Target, a tail fiber assembly protein: MKKYFSNTDKSFYLEETVRTYEEQGIPVPSDLMTITDAEYEAFMVSPDRKAPQYNTESECMEWVDIEPPTREEAIEKAESLKAQLLSVAAQAIAPLQDAVDLSMATEEEMASLSAWKTYRVLLNRVDTGKPDETEWPESPLTAYSDESGH

Starting design, a 71-residue minibinder: SKKKKILFRLIEKYREKDPKIRNFLEYIKEKIFPPPVDYTEEERKKIFKEIIKKFKSNEKARQILYLLIFQ

Co-folded model of the target and the binder:
């Protein structure tokens, strides 16, 4: 399946996605450049302070430096992430807590509840005011999912 | 499938908001739903676990993966 990149919106497009957009009347960038599968894999996830770019002279993808966020922007991003992770934790905890409250919890559910509550305690303690120094606790999904289904 | 429709909606949602999120969602869609291959649900779960493992240390990728898990 062909893969494209647009310098205009700094975005990758699958051929299927372009076809779907055309069928639905959603605008497609006019500057789509065909790229290789290797370039797609290598440039899909940007490192910090880098953006992907297609160099039309060399006909290949490259990384370019981007301006770092301001301190205020970095704090806002950290606060947004904290709020999102707290929401994820709450969604994971609710059904487990219900099982415990109804005396229906398995041993696995009780252990999972304890892990999620520990995570939420640590997460609430995260200080987002120093975004360069923020240490995020490891989610039970990240530590656990290596061994079981998600 | 239901998950494919969810991915399409999220890709469209983030198109104007955050290209990095959109591009990672497009990557996930390509890995889980690669035409012409039609993986089983079990195969897609295995692939998704591999993506989680590969990107668990990337803060932005982790955020996106959590959104998809709780869909």
């Amino acid at each position: 399946m062909k893969k494209y990149f647009s310098n205009t919106d700094k975005s990758f497009y699958l051929e299927e996605t372009v076809r779907t957009y055309e069928e639905q009347g959603i605008p497609v960038p006019s500057d789509l450049m065909t790229i290789t599968d290797a370039e797609y894999e290598a440039f899909m996830v940007s490192p910090d302070r880098k953006a992907p770019q297609y160099n039309t002279e060399s006909e290949c993808m490259e990384w370019v430096d981007i301006e770092p966020p301001t301190r205020e922007e970095a704090i806002e991003k950290a606060e947004s992430l904290k709020a999102q992770l707290l929401s994820v934790a709450a969604q994971a905890i609710a059904p487990l807590q219900d099982a415990v409250d109804l005396s229906m919890a398995t041993e696995e559910e009780m252990a999972s509840l304890s892990a999620w509550k520990t995570y939420r305690v640590l997460l609430n303690r995260v200080d987002t005011g120093k975004p360069d120094e923020t240490e995020w606790p490891e989610s039970p999904l990240t530590a656990y999912s290596d061994e079981s289904g998600h | 499938s239901k998950k494919k429709k969810i991915l399409f909606r999220l890709i469209e949602k983030y198109r104007e908001k955050d290209p990095k999120i959109r591009n990672f969602l497009e990557y996930i869609k390509e890995k889980i739903f690669p035409p012409p291959v039609d993986y089983t649900e079990e195969e897609r779960k295995k692939i998704f676990k591999e993506i989680i493992k590969k990107f668990k240390s990337n803060e932005k990728a982790r955020q996106i993966l959590y959104l998809l898990i709780f869909q």

The site spans two regions of the target. The binder's first two helices meet the strand around target Phe12 and the helices bearing target Tyr21 and Met44, while its fourth helix lies against target Leu85, Val88 and Leu141. All structures and binding changes described here are computational predictions, not experimental observations. Each round alters the parent sequence, meaning the best design so far, and residues belong to the binder unless marked as the target's.

Q: What does Ile21→Pro/Lys53→Glu do to the starting design?

A: It is predicted to destabilize the complex greatly. Neither original residue holds a steady contact, yet the variant cannot be placed reliably. Proline may disrupt helix 2, though the charge reversal in helix 3 could also contribute.

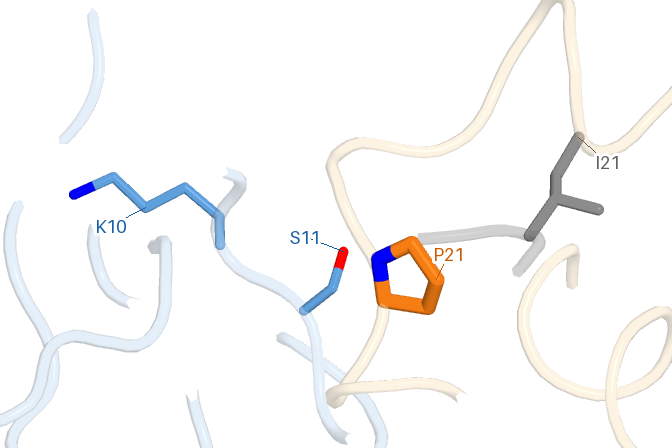
Ile21→Pro is overlaid on the earlier pose near target Lys10 and Ser11, with the old side chain gray, the new one orange and target residues blue. Throughout, dashed lines are the polar contacts of just the one model drawn; only those that persist from model to model count as bonds in the text.

Q: How does Asn23→Leu/Glu30→Leu fare?

A: It underperforms badly in silico, with no dependable pose. In helix 2, Asn23 hydrogen-bonds to the backbone of target Lys10 and Phe12, and Glu30 rests against target Lys3 and Leu14. A leucine side chain cannot make those hydrogen bonds, which may explain the loss.

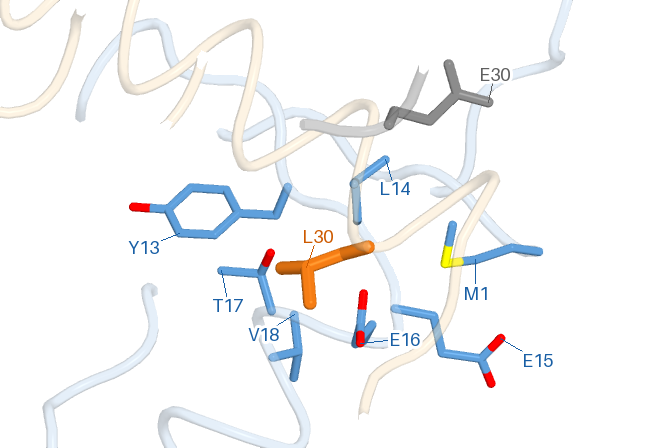
Glu30→Leu is overlaid on the earlier pose near target Leu14 and Glu16.

Q: What about Asn23→His/Lys49→Glu?

A: Strong destabilization is predicted, and the binding mode becomes uncertain. Histidine can hydrogen-bond but may not fit where Asn23 meets the target backbone. Replacing Lys49, which touches target His150 from helix 3, could matter too.

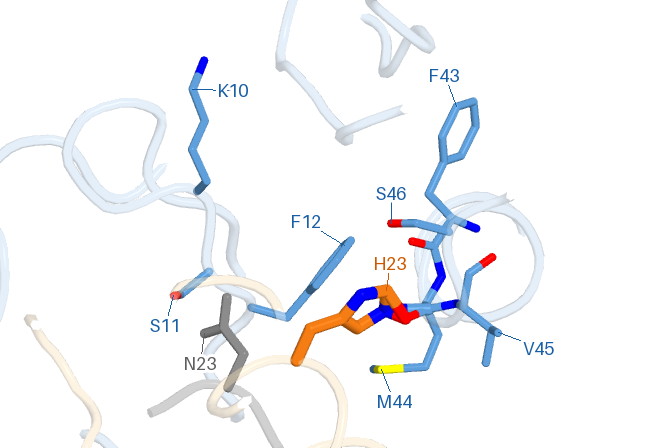
Asn23→His appears with target Lys10, Ser11 and Phe12.

Q: What follows from Arg22→Leu/Lys53→Tyr?

A: The pair underperforms by a wide margin in silico and has no convincing placement. Arg22 in helix 2 lies against target Ser11 and Tyr13 and hydrogen-bonds to the target Phe12 backbone. Since Lys53 has no steady partner, losing arginine is the likelier cause.

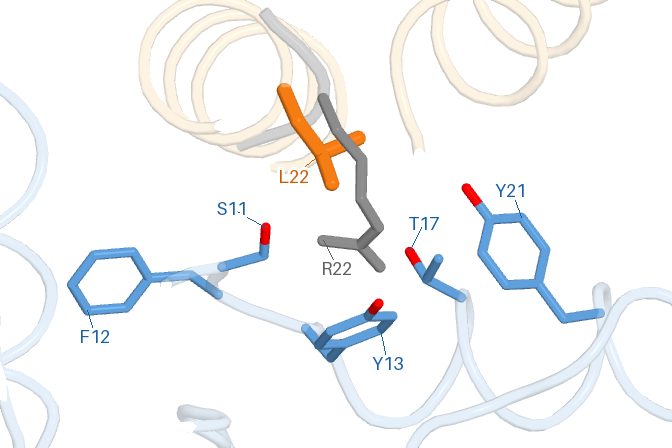
Arg22→Leu is shown beside target Ser11, Phe12 and Tyr13.

Q: How does Lys17→Met/Pro34→Leu compare?

A: It is predicted to stabilize the complex and becomes the parent sequence. Both positions lie in loops. Unlike proline, Leu34 reaches target Met1 and Glu16, plausibly burying nonpolar surface, while position 17 stays unengaged. Tyr27 also gains a hydrogen bond to target Glu41, although Lys4 loses its salt bridge to target Glu16.

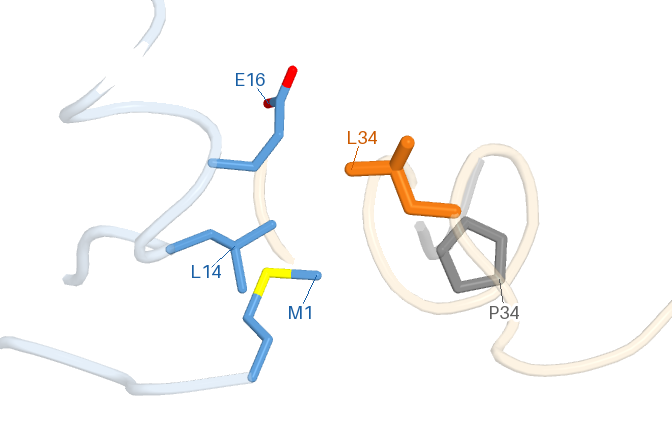
Pro34→Leu is drawn with target Met1, Leu14 and Glu16.

Q: What is the effect of Lys29→Ile/Leu34→Lys?

A: The variant greatly underperforms in silico, leaving no reliable pose. In the parent sequence, Lys29 of helix 2 forms a salt bridge with target Glu16 and a hydrogen bond with target Thr17. Isoleucine can supply neither, and lysine may be a poor replacement for Leu34 against target Met1.

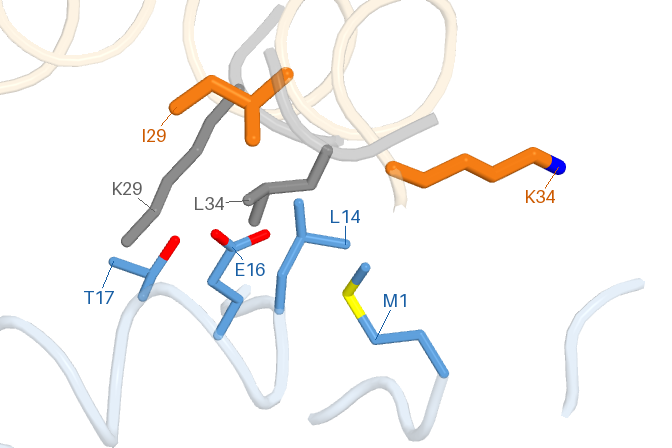
Lys29→Ile/Leu34→Lys appears with target Met1, Glu16 and Thr17.

Q: How does the complex respond to Phe55→Val/Glu59→Tyr?

A: It is predicted to be destabilized. Phe55 in helix 3 covers target Met44 and Val45, whereas valine only grazes the latter. Tyr59 gives an unengaged loop position a contact with target Trp136, apparently too little to compensate, and Lys54 loses its bonds to target Glu41.

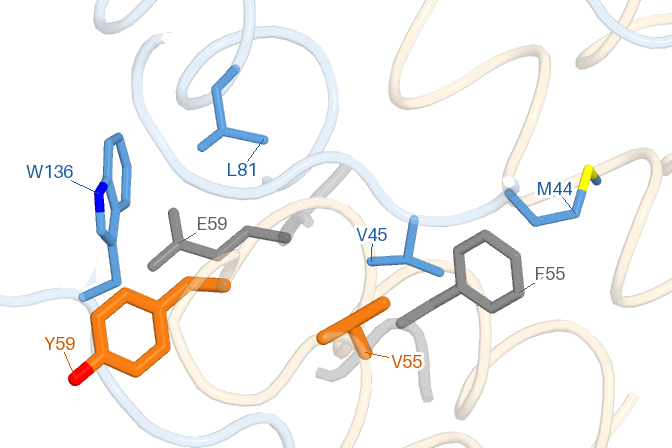
Phe55→Val/Glu59→Tyr is shown with target Met44, Val45 and Trp136.

Q: What happens with Arg22→Lys/Leu34→Lys?

A: This round's variant underperforms severely in silico. Lys22 keeps the arginine's contacts, but Lys34 lets go of target Met1 and Glu16, and Glu26 loses its hydrogen bond to the target Leu14 backbone. That suggests a nonpolar preference at position 34, without isolating it.

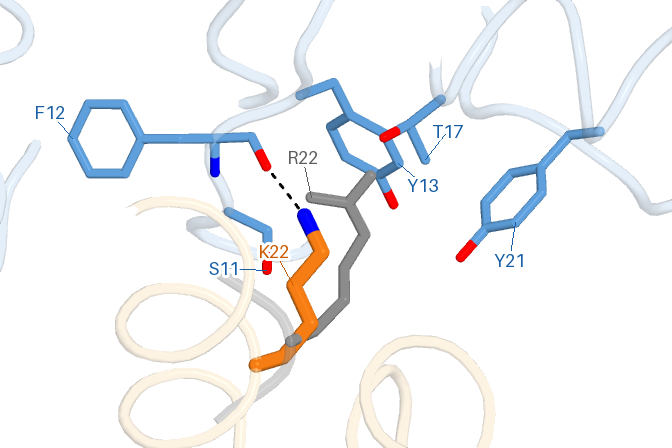
Arg22→Lys sits beside target Ser11, Phe12 and Tyr13.

Q: What does Met17→Lys/Lys60→Leu do?

A: It is predicted to stabilize the complex greatly and is carried forward as the parent sequence. Position 17 regains its original lysine, still without a steady contact. In helix 4, Lys60 only brushes target Gln84, whereas leucine nestles against target Gln84 and Leu85. This hydrophobic match is the likelier source of the gain. Elsewhere, Lys49 meets target Tyr144 and Glu59 hydrogen-bonds to target Ser139.

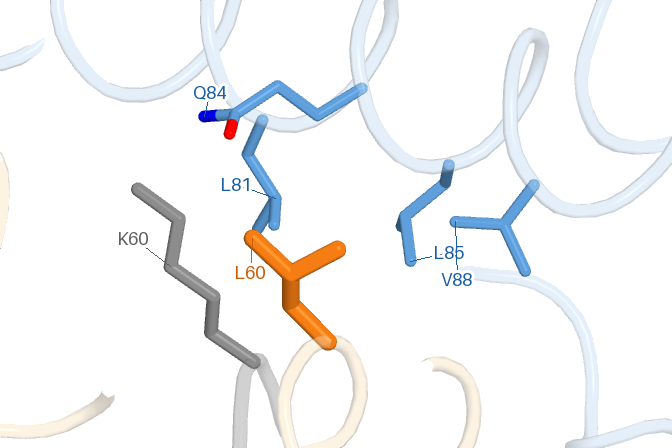
Lys60→Leu is drawn with target Leu81, Gln84, Leu85 and Val88.

Q: How does Leu60→Val/Phe70→Tyr fare?

A: It underperforms heavily in silico. Both helix 4 positions keep their partners, target Gln84 and Leu85 for Val60 and target Tyr144 for Tyr70, so their contacts do not explain the result. Valine's lower helix propensity may matter, as may the separation of Phe48 and Lys49 from target Tyr144.

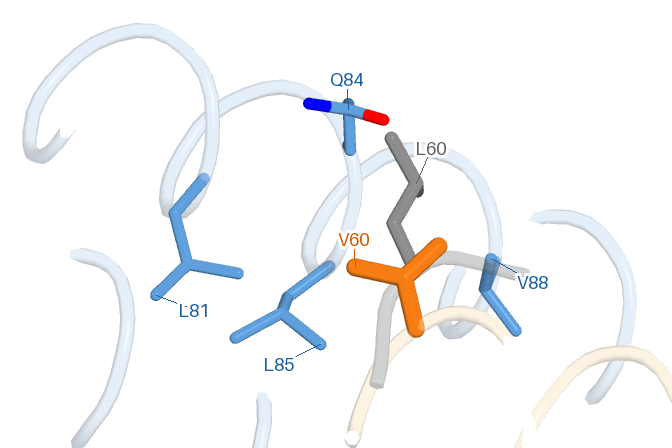
Leu60→Val appears with target Gln84 and Leu85.

Q: What comes of Glu30→Arg/Phe55→Leu?

A: A large destabilization is predicted, with no trustworthy pose. Glu30 sits near the like-charged target Glu41 but also forms a salt bridge with target Lys3, which arginine would probably repel. The aromatic ring against target Met44 and Val45 is removed at the same time.

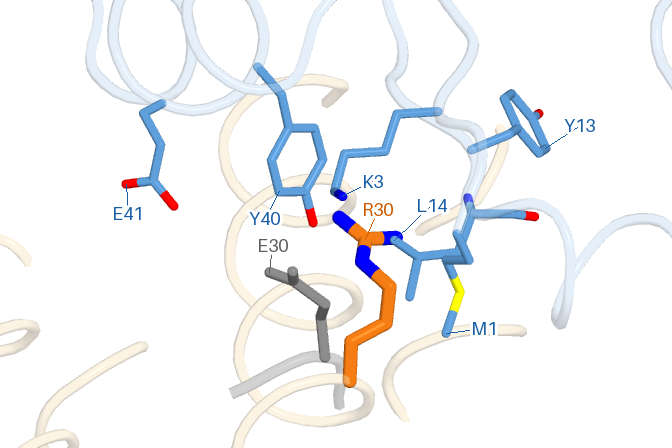
Glu30→Arg is overlaid on the earlier pose near target Lys3 and Glu41.

Q: And Glu12→Leu/Tyr27→Asn?

A: It sharply underperforms in silico, and its placement is unresolved. Glu12 in helix 1 hydrogen-bonds to target Tyr21. Tyr27 in helix 2 lies across target Tyr40, Glu41 and Met44 and hydrogen-bonds to that glutamate, a role for which asparagine is probably too short.

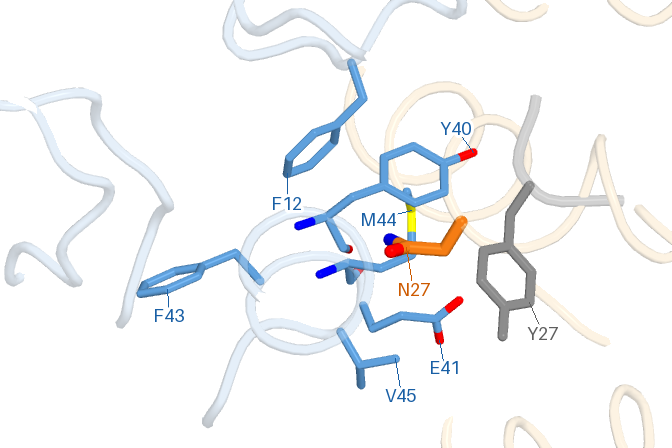
Tyr27→Asn is overlaid on the earlier pose near target Tyr40, Glu41 and Met44.

Q: What is the effect of Lys17→Tyr/Phe55→Leu?

A: The pair is predicted to destabilize the complex strongly. Position 17 remains unengaged, while Leu55 loses the phenylalanine's hold on target Met44 and Val45. Hydrophobicity alone seems insufficient here, perhaps because the ring's reach is needed.

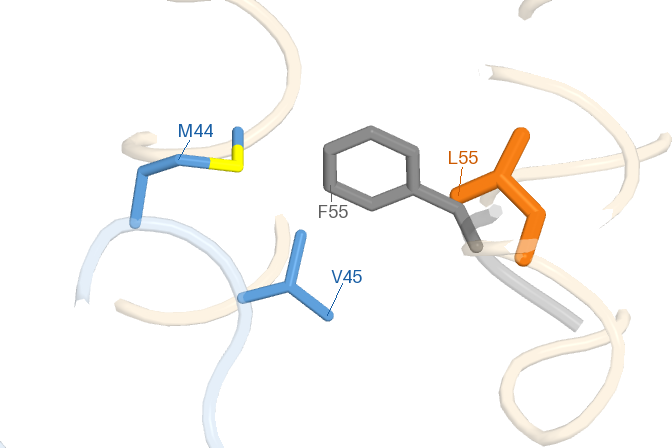
Phe55→Leu is shown with target Met44 and Val45.

Q: How does Arg44→Tyr/Gln63→Lys compare?

A: In silico, it underperforms by a large margin. Position 44 in helix 3 has no steady contact either way. Gln63 in helix 4 fits against target Val88, Trp116 and Tyr119 and hydrogen-bonds to that tyrosine. Lysine retains only target Val88, suggesting that this largely nonpolar patch accepts a neutral amide more readily than a charge.

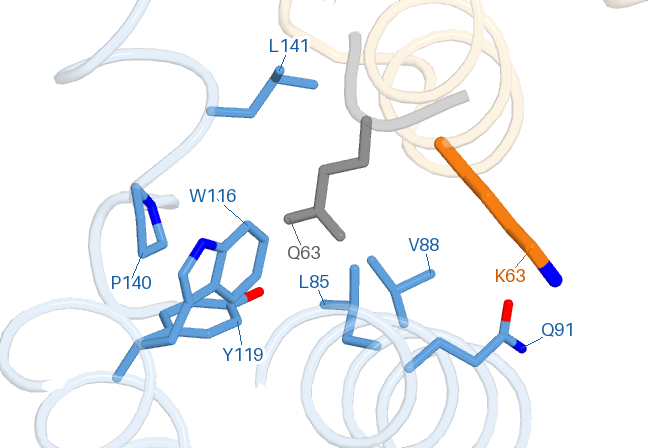
Gln63→Lys appears among target Val88, Trp116 and Tyr119.

Q: What happens with Tyr27→Ile/Glu30→Ile?

A: Severe destabilization is predicted, and no clear binding mode emerges. Isoleucine can reproduce neither the hydrogen bond from Tyr27 to target Glu41 nor the salt bridge from Glu30 to target Lys3. Either loss could be responsible.

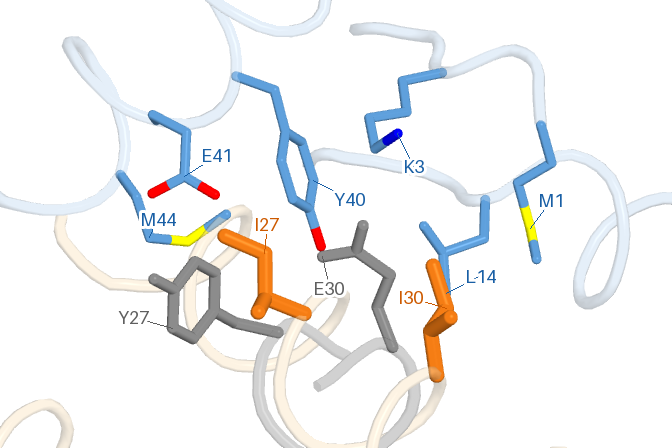
Tyr27→Ile/Glu30→Ile is overlaid on the earlier pose near target Lys3, Glu41 and Met44.

Q: What about Tyr27→Asn/Tyr66→Val?

A: The variant greatly underperforms in silico and cannot be positioned with confidence. Tyr66 in helix 4 touches target Ala92, Trp116, Leu141 and Tyr144 and hydrogen-bonds to target Ser112. Valine probably cannot fill that space, but the accompanying loss of Tyr27 prevents a separate verdict.

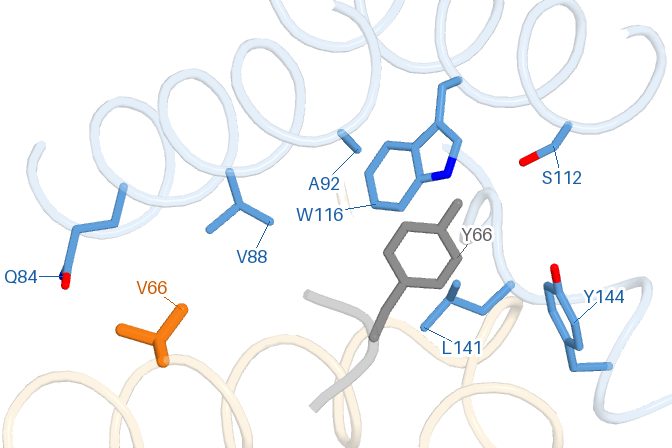
Tyr66→Val is overlaid on the earlier pose near target Ser112, Trp116 and Tyr144.

Q: What follows from Glu59→Ile/Leu60→Phe?

A: It is predicted to destabilize the complex. Ile59 trades the hydrogen bond to target Ser139 for contact with target Leu85 and Trp136. Phe60 keeps target Gln84 but loses target Leu85, so a larger side chain may fit less well than leucine.

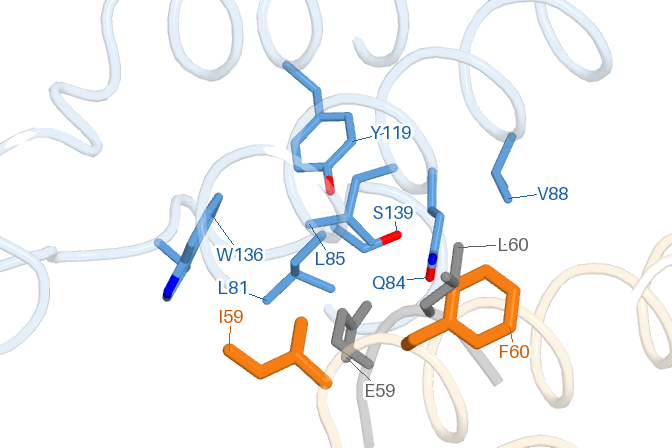
Glu59→Ile/Leu60→Phe is drawn with target Gln84, Leu85, Trp136 and Ser139.

Q: How does Arg15→Ile/Lys53→Tyr fare?

A: It underperforms badly in silico. Arg15 hydrogen-bonds to the target Pro27 backbone and Lys53 skims target Ser148, while neither replacement finds a steady partner. Phe8 and Glu12 also lose interactions with target Tyr21, so the arginine may help anchor helix 1.

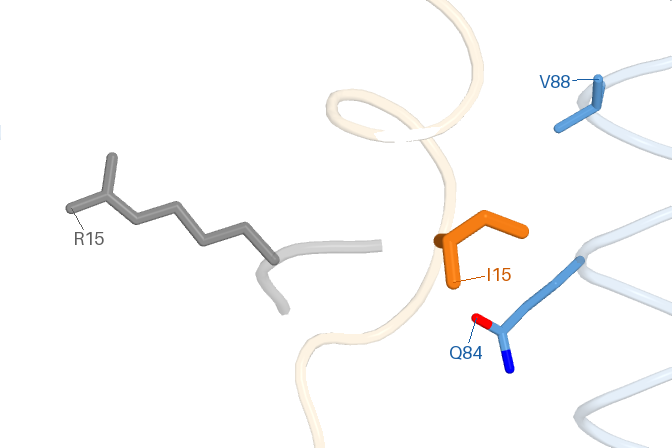
Arg15→Ile is shown with target Gln84 and Val88, with the old binder overlaid on the new pose.

Q: What does Glu12→Leu/Ile52→Val do?

A: Predicted stability is about unchanged, and the parent sequence stays. Leu12 gives up the hydrogen bond to target Tyr21 but lies against that ring and target Ile26, possibly an even trade. In helix 3, Val52 leaves target Tyr144 and just reaches target Ser145. This tolerance points to Tyr27→Asn as the likelier problem in its earlier pairing with Glu12→Leu.

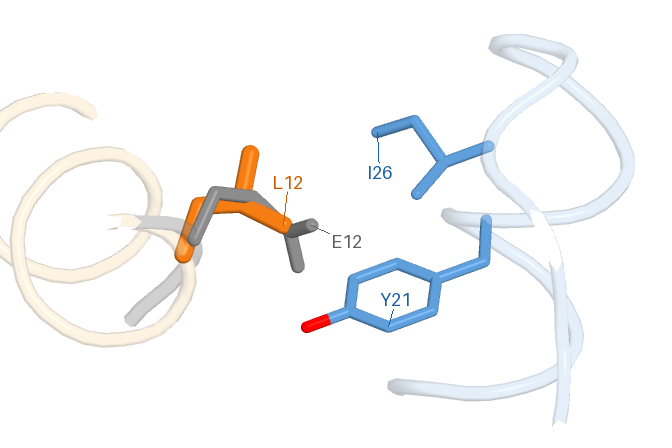
Glu12→Leu appears beside target Tyr21 and Ile26.

The best design overall carries Pro34→Leu/Lys60→Leu and greatly outperforms the start in silico: SKKKKILFRLIEKYREKDPKIRNFLEYIKEKIFLPPVDYTEEERKKIFKEIIKKFKSNELARQILYLLIFQ

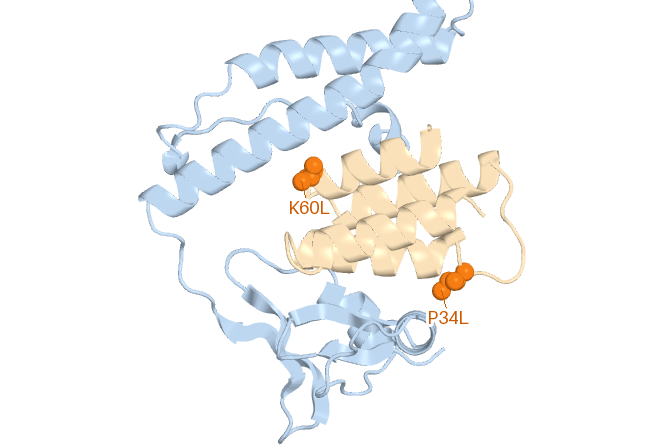
The final complex shows the target in pale blue and the binder in pale orange, with Pro34→Leu/Lys60→Leu as orange spheres.

The predictions favor a binder that engages both regions of the site, although paired substitutions make each preference an inference. Leucine suits position 34, against target Met1 and Glu16, and position 60, against target Gln84 and Leu85. Aromatic side chains are favored at Tyr27 and Phe55, around target Met44, and probably at Tyr66, beside target Trp116.

Polar groups appear useful where the target offers a partner. Arg15, Arg22, Asn23 and Glu26 hydrogen-bond to its backbone, Lys29 and Glu30 pair with target Glu16 and Lys3, and neutral Gln63 meets target Tyr119. Positions 12 and 52 look more forgiving. The predictions argue against replacing those polar anchors with hydrophobic residues, shrinking the aromatics, putting proline in helix 2, or placing lysine at positions 34, 60 or 63.